# Side-chain replacements in a minibinder against ribonuclease VapC

A methionine stands out on the helical face of ribonuclease VapC considered here, a flexible, nonpolar side chain in a site that also contains glutamines, aromatic rings and acidic residues. The binder is a helical miniprotein of 77 residues. All structures and binding outcomes below are computed predictions, and none comes from an experiment.

Target sequence: MNVVDSSAWLEYFADGSNADFFSAAVENTEDLVVPVITLYEVFKRVLQQRDENAAMQAVALMQQGQVVELSAALALSAAQLSHELKLPMADSLILATARRYGATLWTQDNDFEGIEGVRYITKG

Starting binder: MTKEETLELMKKIRKELLKYIDKGESYKISKEVLEDSINLFTRFLIKYGKLSEEDESFYLKLVRIALENKKERRKNQ

Folding the sequences together gives this model.
């Protein structure tokens, strides 16, 4: 099982230097888990940087994976992780989702560097 | 467009594109047609909150085709 954070999604869609690294997770859609917050973040960022058509294309592709809604239990788990690991809210929600599903978290956001269960690559 | 007009357009698109898909000829669907169709379904989902089971199944199929076409372009670079 794989979770891709918003930074990695944006790199993949931009076809950036790390896009091939993330393609292993993104294109393996049968094992892909998508925290709902990443839909929000990706849609908003692509809408700001490109246009609505590009944003719709991005979130359509993301929905090939299993979209995970934000339950009360997941929100509380994420809040505990945020406190323990000093993560911003969105990052903690993504990590909490990954851990609930036993998934590897793929990212280039250095907030996640060194955290167990995270596959981190530096930005190019 | 009204909700009903959009649903009729989505139905027409499904009927037309399934002719290619059912024959294994999805590669003949232009990138522009594929993207416009995906965006129509995405816009409907955002505006109305859900897709019917049939429309959702078709929507995901279109996105799969787009992903496979992207994989093929990268292989041929």
């Amino acid at each position: 099982m794989n979770v891709v954070d918003s930074s990695a999604w944006l790199e993949y869609f931009a076809d950036g230097s790390n896009a091939d690294f993330f393609s292993a997770a993104v294109e393996n859609t049968e094992d892909l888990v998508v925290p709902v917050i990443t839909l929000y973040e990706v849609f908003k960022r692509v809408l700001q940087q490109r246009d609505e058509n590009a944003a719709m294309q991005a979130v359509a592709l993301m929905q090939q994976g299993q979209v995970v809604e934000l339950s009360a239990a997941l929100a509380l788990s994420a809040a505990q992780l945020s406190h323990e690991l000093k993560l911003p809210m969105a990052d903690s929600l993504i990590l909490a989702t990954a851990r609930r599903y036993g998934a590897t978290l793929w990212t280039q956001d250095n907030d996640f560097e060194g955290i167990e269960g995270v596959r981190y690559i530096t930005k190019g | 467009m009204t909700k009903e007009e959009t649903l009729e357009l989505m139905k027409k698109i499904r009927k037309e594109l399934l002719k290619y898909i059912d024959k294994g000829e999805s590669y003949k669907i232009s990138k522009e047609v594929l993207e416009d169709s995906i965006n129509l379904f995405t816009r409907f989902l955002i505006k109305y909150g859900k897709l019917s089971e049939e429309d959702e199944s078709f929507y995901l199929k279109l996105v799969r085709i787009a992903l496979e076409n992207k994989k093929e372009r990268r292989k041929n670079q």

Every replacement is in the binder. Each mutant is built from and compared with the current lead, meaning the best design so far.

## E35N + K71N

Versus the starting design, the E35N + K71N mutant is predicted to be the weaker binder. Originally, binder E35 on helix 2 rests against target Q57 and shares a backbone hydrogen bond with it, while binder K71 on helix 3 lies against target E27. The shorter asparagines may not reach these partners, but the mutant cannot be placed reliably enough to tell. Neither replacement is kept.

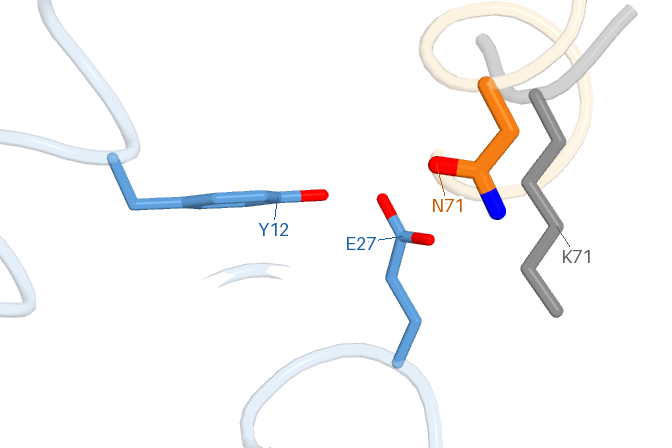
K71N near target Y12 and E27, with the old side chain in gray, the new one in orange and target residues in blue. Each close-up shows one of several predicted models, with close polar atoms joined by dashes; the text goes by what most predictions agree on, which may be fewer bonds.

## R43I + R74N

Quick pass on R43I + R74N: it seems to hurt predicted binding badly. In the lead, binder R43 leans on target M56, and binder R74 forms salt bridges with target D20 and E27. The mutant has no dependable docking geometry. Losing a positive charge between two acids is a plausible cause, although both arginines leave together. The starting design stays.

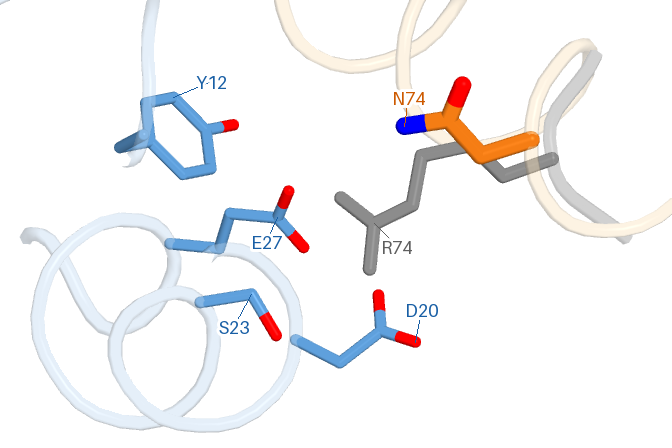
R74N, overlaid on the earlier pose, beside target Y12, D20, S23 and E27.

## N39E + K71Y

When it comes to N39E + K71Y, computed binding gets much worse. Binder N39 normally touches target M56 and Q57, hydrogen bonding to the latter, and binder K71 meets target E27. Glutamate cannot donate a hydrogen bond as an amide can, and tyrosine removes a positive charge next to an acid. Either could matter, but the new contacts are uncertain. The pair is dropped.

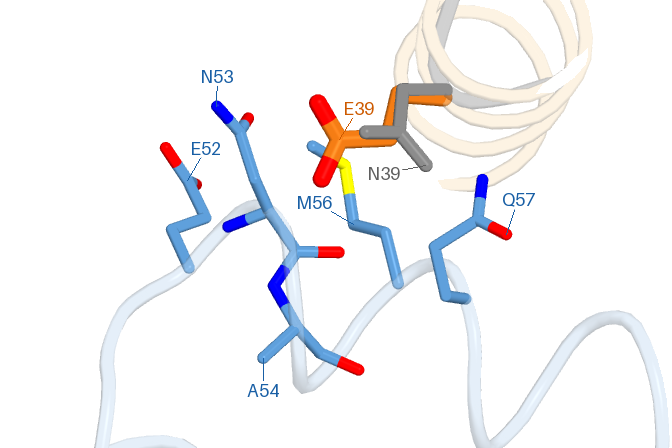
N39E, superimposed on the earlier pose, near target E52, N53, M56 and Q57.

## K31Q + L45F

With K31Q + L45F, the binder's modelled hold on the target tightens. Both positions are on helix 2. Neither lysine nor glutamine at 31 makes a lasting target contact, and both leucine and phenylalanine at 45 only graze target Q63. Elsewhere, binder L67 gains a nonpolar contact with target L61. The replaced residues' own contacts do not explain the gain, so it may be indirect. This mutant becomes the current lead.

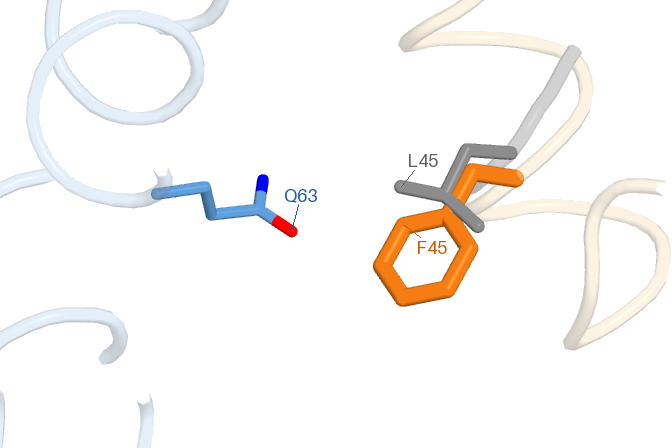
L45F beside target Q63.

## F45N + K70N

Against the current lead, F45N + K70N is expected to be a far weaker binder. Binder F45 only brushes target Q63, but binder K70 on helix 3 lies against target Y12 and forms a salt bridge with target D15. Lysine suits that spot, offering a hydrocarbon stem to the ring and a charged tip to the acid. Asparagine probably does neither job, though the mutant's placement is unreliable and F45N may contribute. Both are discarded.

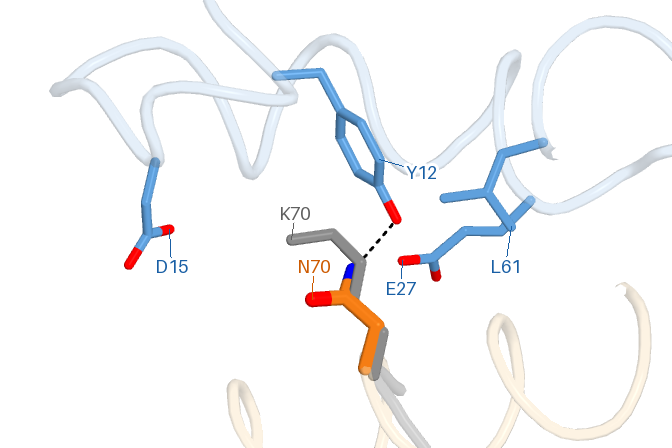
K70N with target Y12, D15, E27 and L61.

## N39Y + T42I

A quick look at N39Y + T42I: it appears to damage computed binding severely. Binder N39 and T42 sit about a turn apart on helix 2, both against target M56, and N39 also hydrogen bonds to target Q57. Two bulkier side chains may crowd this patch, but no trustworthy complex emerges to confirm it. The lead is unchanged.

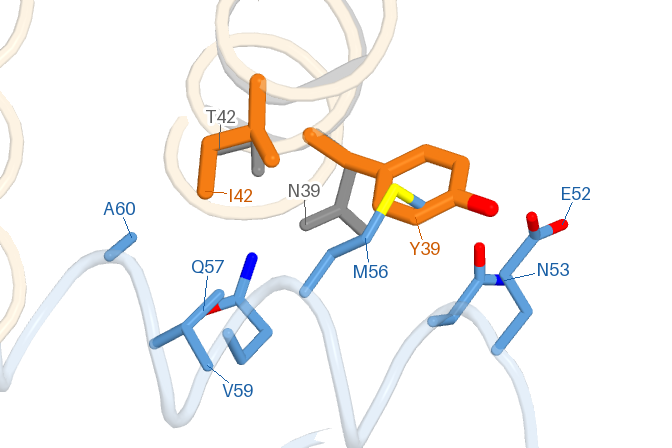
N39Y + T42I, overlaid on the earlier pose, facing target N53, M56, Q57 and A60.

## V63G + A66G

Now, with V63G + A66G, predicted binding gets much better. On helix 3, binder V63 presses against target A60 and Q64, whereas G63 only skims those two and target L61. Binder A66 has no persistent contact, and G66 lightly touches target L61.

Helix 2 adjusts as well. Binder I38 now meets target Q57, while binder N39 trades its packing against Q57 for packing and a hydrogen bond with target N53. Glycine usually costs helix stability, but here removing bulk may let the helices seat better. Both glycines enter the lead, with their separate contributions unresolved.

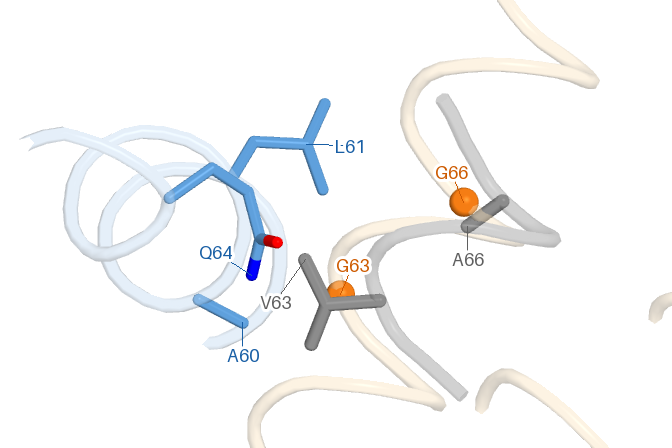
V63G + A66G opposite target A60, L61 and Q64.

## E35Y + K71H

With E35Y + K71H, the predicted grip loosens sharply. Binder Y35 still touches target Q57 but lacks the backbone hydrogen bond of E35. Binder H71 keeps the lysine's contact with target E27 and adds a hydrogen bond.

Elsewhere, binder R64 and K70 gain hydrogen bonds to target T29 and the target Y12 backbone, respectively. However, binder N39 and Y59 lose theirs to target Q57 and Q63, and binder R74 leaves target Y12. These losses, or the altered charges, may outweigh the gains. The pair is not retained.

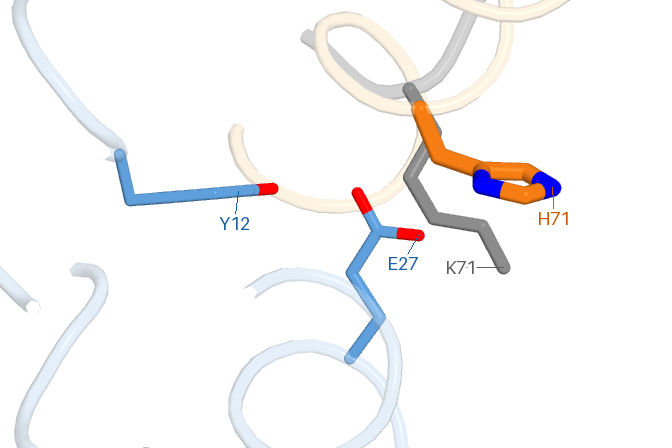
K71H beside target Y12 and E27.

## K71Q + R74Y

Compared with the current lead, K71Q + R74Y is modelled as much the weaker binder. In this lead, binder R74 touches target Y12 and A19 and forms salt bridges with target D15, D20 and E27. Tyrosine reaches only D20, through packing and a hydrogen bond. Binder Q71 stays against target E27 and adds a hydrogen bond, while binder R64 and K70 each gain and lose contacts. Neutral hydrogen bonds are probably poor substitutes for positive charge in this acidic cluster. The lead stands.

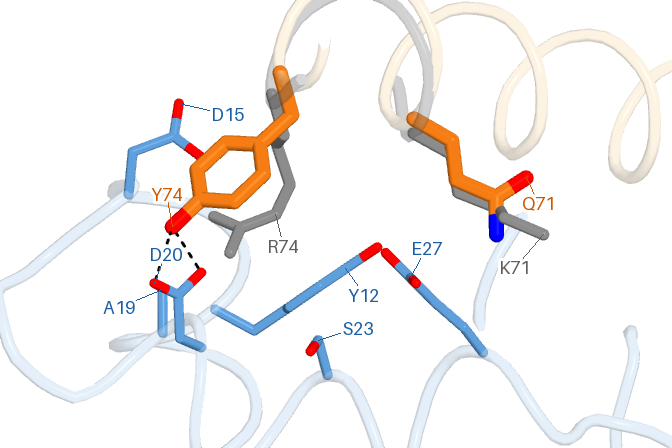
K71Q + R74Y among target Y12, D15, A19, D20 and E27.

## T42W + L60H

Quick pass on T42W + L60H: it seems to hurt modelled binding. Binder T42 touches target M56, and tryptophan extends that reach to target F43. Binder H60 keeps the leucine's backbone hydrogen bond with target Q64 and adds packing and further hydrogen bonding there. Binder I38 and L67 also gain contacts, but binder I46 loses target F43. The indole may simply displace an existing partner, although the contacts do not clearly explain the decline. Neither replacement stays.

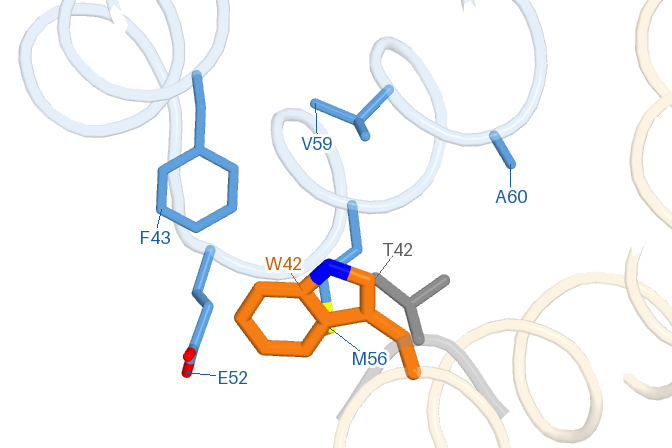
T42W near target F43, E52 and M56.

## F45P + G66M

As for F45P + G66M, computed binding gets better. Where binder G66 only grazes target L61, methionine lies across target Q57, A60 and L61, a largely nonpolar patch suited to its flexible chain. Binder P45 gives up the phenylalanine's faint contact with target Q63, and proline could also reshape helix 2.

Binder R64 gains a hydrogen bond to target T29, while binder E35 and N39 lose theirs to target Q57 and binder K70 leaves target F13. Either replacement could drive the improvement, and both join the lead.

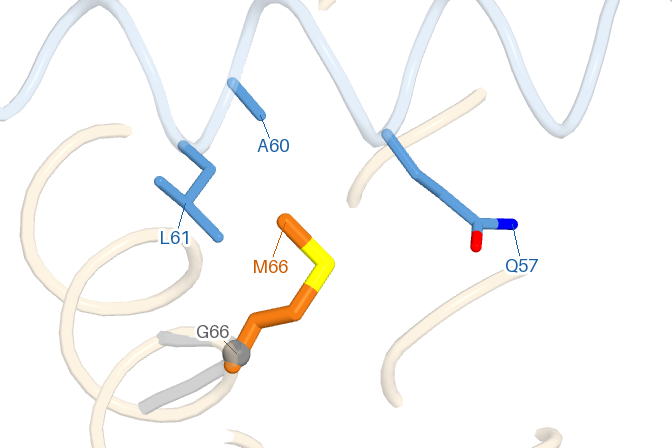
G66M against target Q57, A60 and L61.

## G63L + L67M

With G63L + L67M, the expected hold on the target loosens greatly. Binder G63 sits just within reach of target A60 and Q64, and binder L67 rests on target L61. Leucine at 63 may wedge the surfaces apart, but the mutant has no well-defined bound position, and L67M could share the blame. Both are rejected.

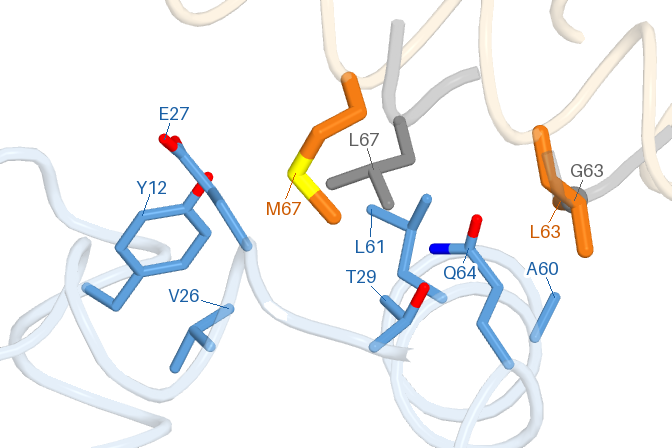
G63L + L67M near target E27, T29, A60, L61 and Q64.

## E35Q + K71R

Versus the current lead, E35Q + K71R is predicted to bind more weakly. Binder Q35 touches target Q57 as the glutamate does. Binder R71 keeps the contact with target E27 and adds a salt bridge, while binder R74 loses target A19. Perhaps the neighboring arginine disturbs R74, or the charge at 35 matters in a way the contacts do not show. The lead keeps E35 and K71.

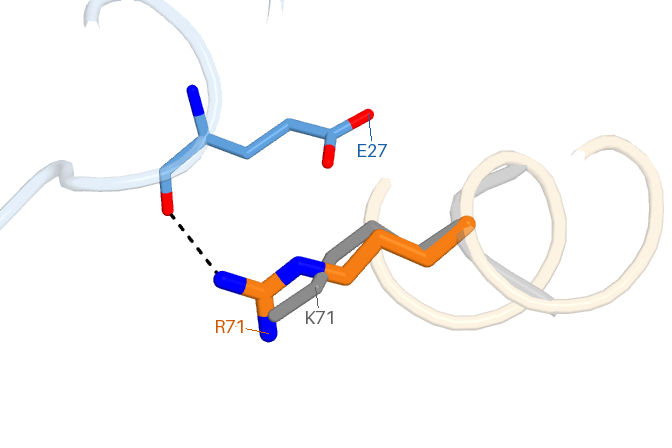
K71R next to target E27.

## G63Y + R74N

In brief, G63Y + R74N seems to hurt computed binding a great deal. A large ring replaces the binder glycine facing target A60 and Q64. Meanwhile, a short amide replaces the arginine that pairs with target D15, D20 and E27. Crowding and lost charge are both reasonable explanations, though no reliable arrangement is available to inspect. The mutant is set aside.

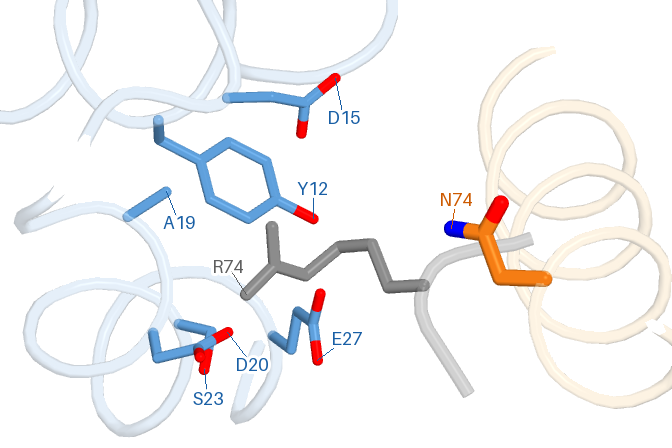
R74N, laid over the earlier pose, among target Y12, D15, D20 and E27.

## R43E + R74V

When it comes to R43E + R74V, predicted binding gets far worse. In the lead, binder R43 lies on target M56 and forms a salt bridge with target E52, so glutamate would likely face repulsion. Valine at binder position 74 has neither the length nor the charge to bridge target D15, D20 and E27. These are chemical inferences, since the mutant's docking is uncertain. Both arginines remain in the lead.

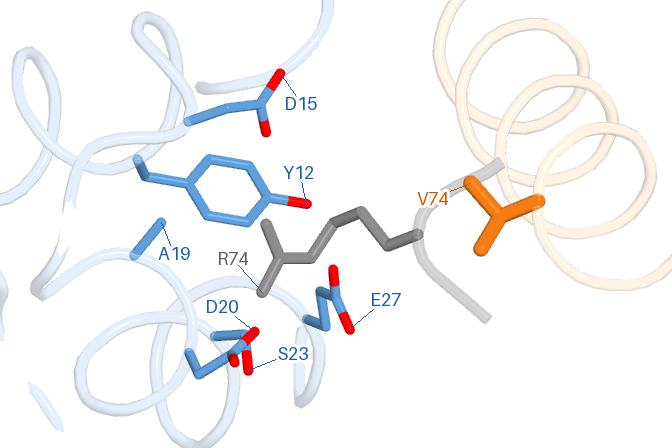
R74V, superimposed on the earlier pose, near target Y12, D15, D20 and E27.

## K28L + M66A

With K28L + M66A, the modelled hold is essentially unchanged. Binder position 28 lies in a loop and has no consistent target contact either way. Alanine at 66 surrenders the methionine's packing across target Q57, A60 and L61, leaving a faint touch on L61. In possible compensation, binder E35 and N39 recover their hydrogen bonds with target Q57, and binder K70 returns to target F13. Methionine therefore looks optional, but the lead is not replaced.

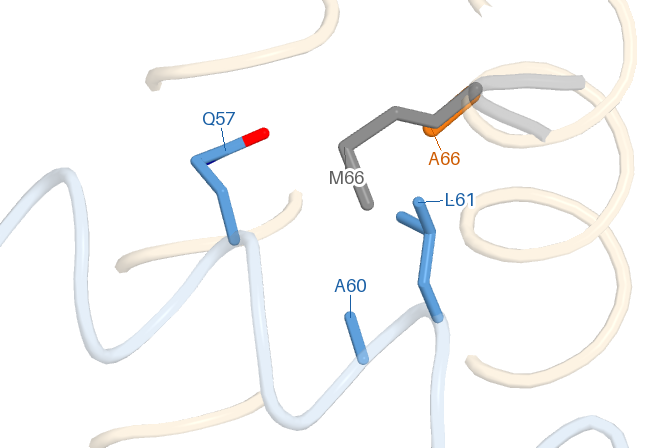
M66A opposite target Q57, A60 and L61.

## Y59F + L67H

Next to the current lead, Y59F + L67H is expected to be a much weaker binder. On helix 3, binder F59 still touches target A60 but loses the tyrosine's hydrogen bond to target Q63. Binder H67 keeps the leucine's contact with target L61 and spreads onto target V26, E27 and T29. The missing hydroxyl, a polar ring in a nonpolar spot, or both may account for the drop. Neither is carried forward.

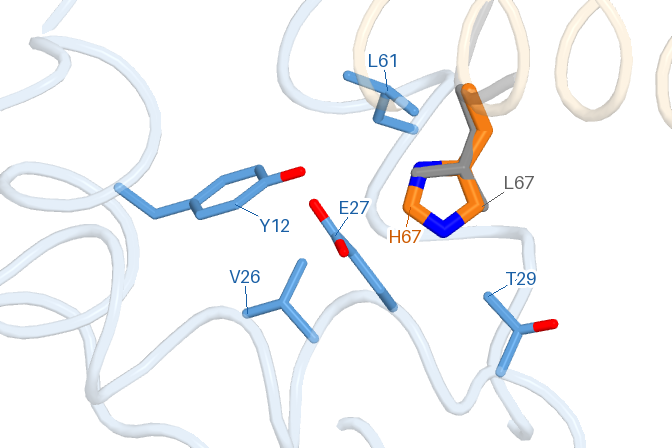
L67H among target Y12, V26, E27, T29 and L61.

## The resulting design: K31Q + L45P + V63G + A66M

The best design overall is the lead produced by F45P + G66M. It is predicted to bind far better than the starting design, and its interface is modelled with confidence.

Final binder: MTKEETLELMKKIRKELLKYIDKGESYKISQEVLEDSINLFTRFPIKYGKLSEEDESFYLKLGRIMLENKKERRKNQ

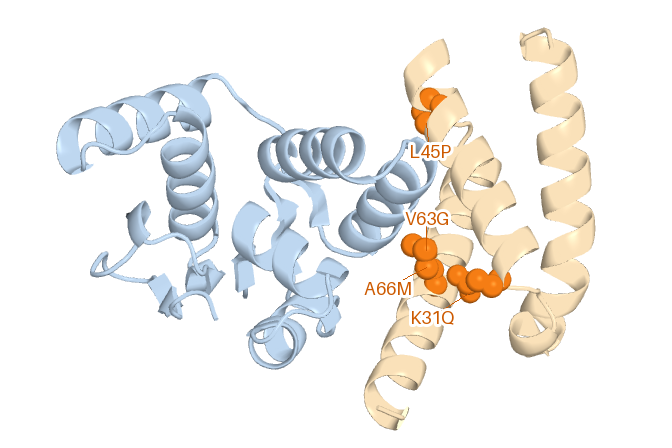
The whole final complex, with the target in pale blue, the binder in pale orange and side chains that differ from the start as orange spheres.

## What the predictions favor against VapC

The predictions favor long, positive side chains facing the target's acids. Binder R74 bridges target D15, D20 and E27, and every mutant that replaces it fares far worse, though always alongside another replacement. Binder K70 serves target Y12 and D15, binder K71 lies against target E27, and binder R43 pairs with target E52.

Around target M56, modest side chains such as binder N39 and T42 are favored, flanked by binder I46 on target F43 and binder E35 and I38 on target Q57. Opposite target A60 and L61, the preferred binder combination is glycine at 63, leucine at 67 and either methionine or alanine at 66, with Y59 supplying a hydrogen bond to target Q63.

The paired replacements argue against adding bulk at binder positions 39, 42 and 63, removing the positive charges, or exchanging E35 and K71 together. They also caution against judging by added contacts alone, since several mutants gain hydrogen bonds, packing or a salt bridge and still lose predicted affinity.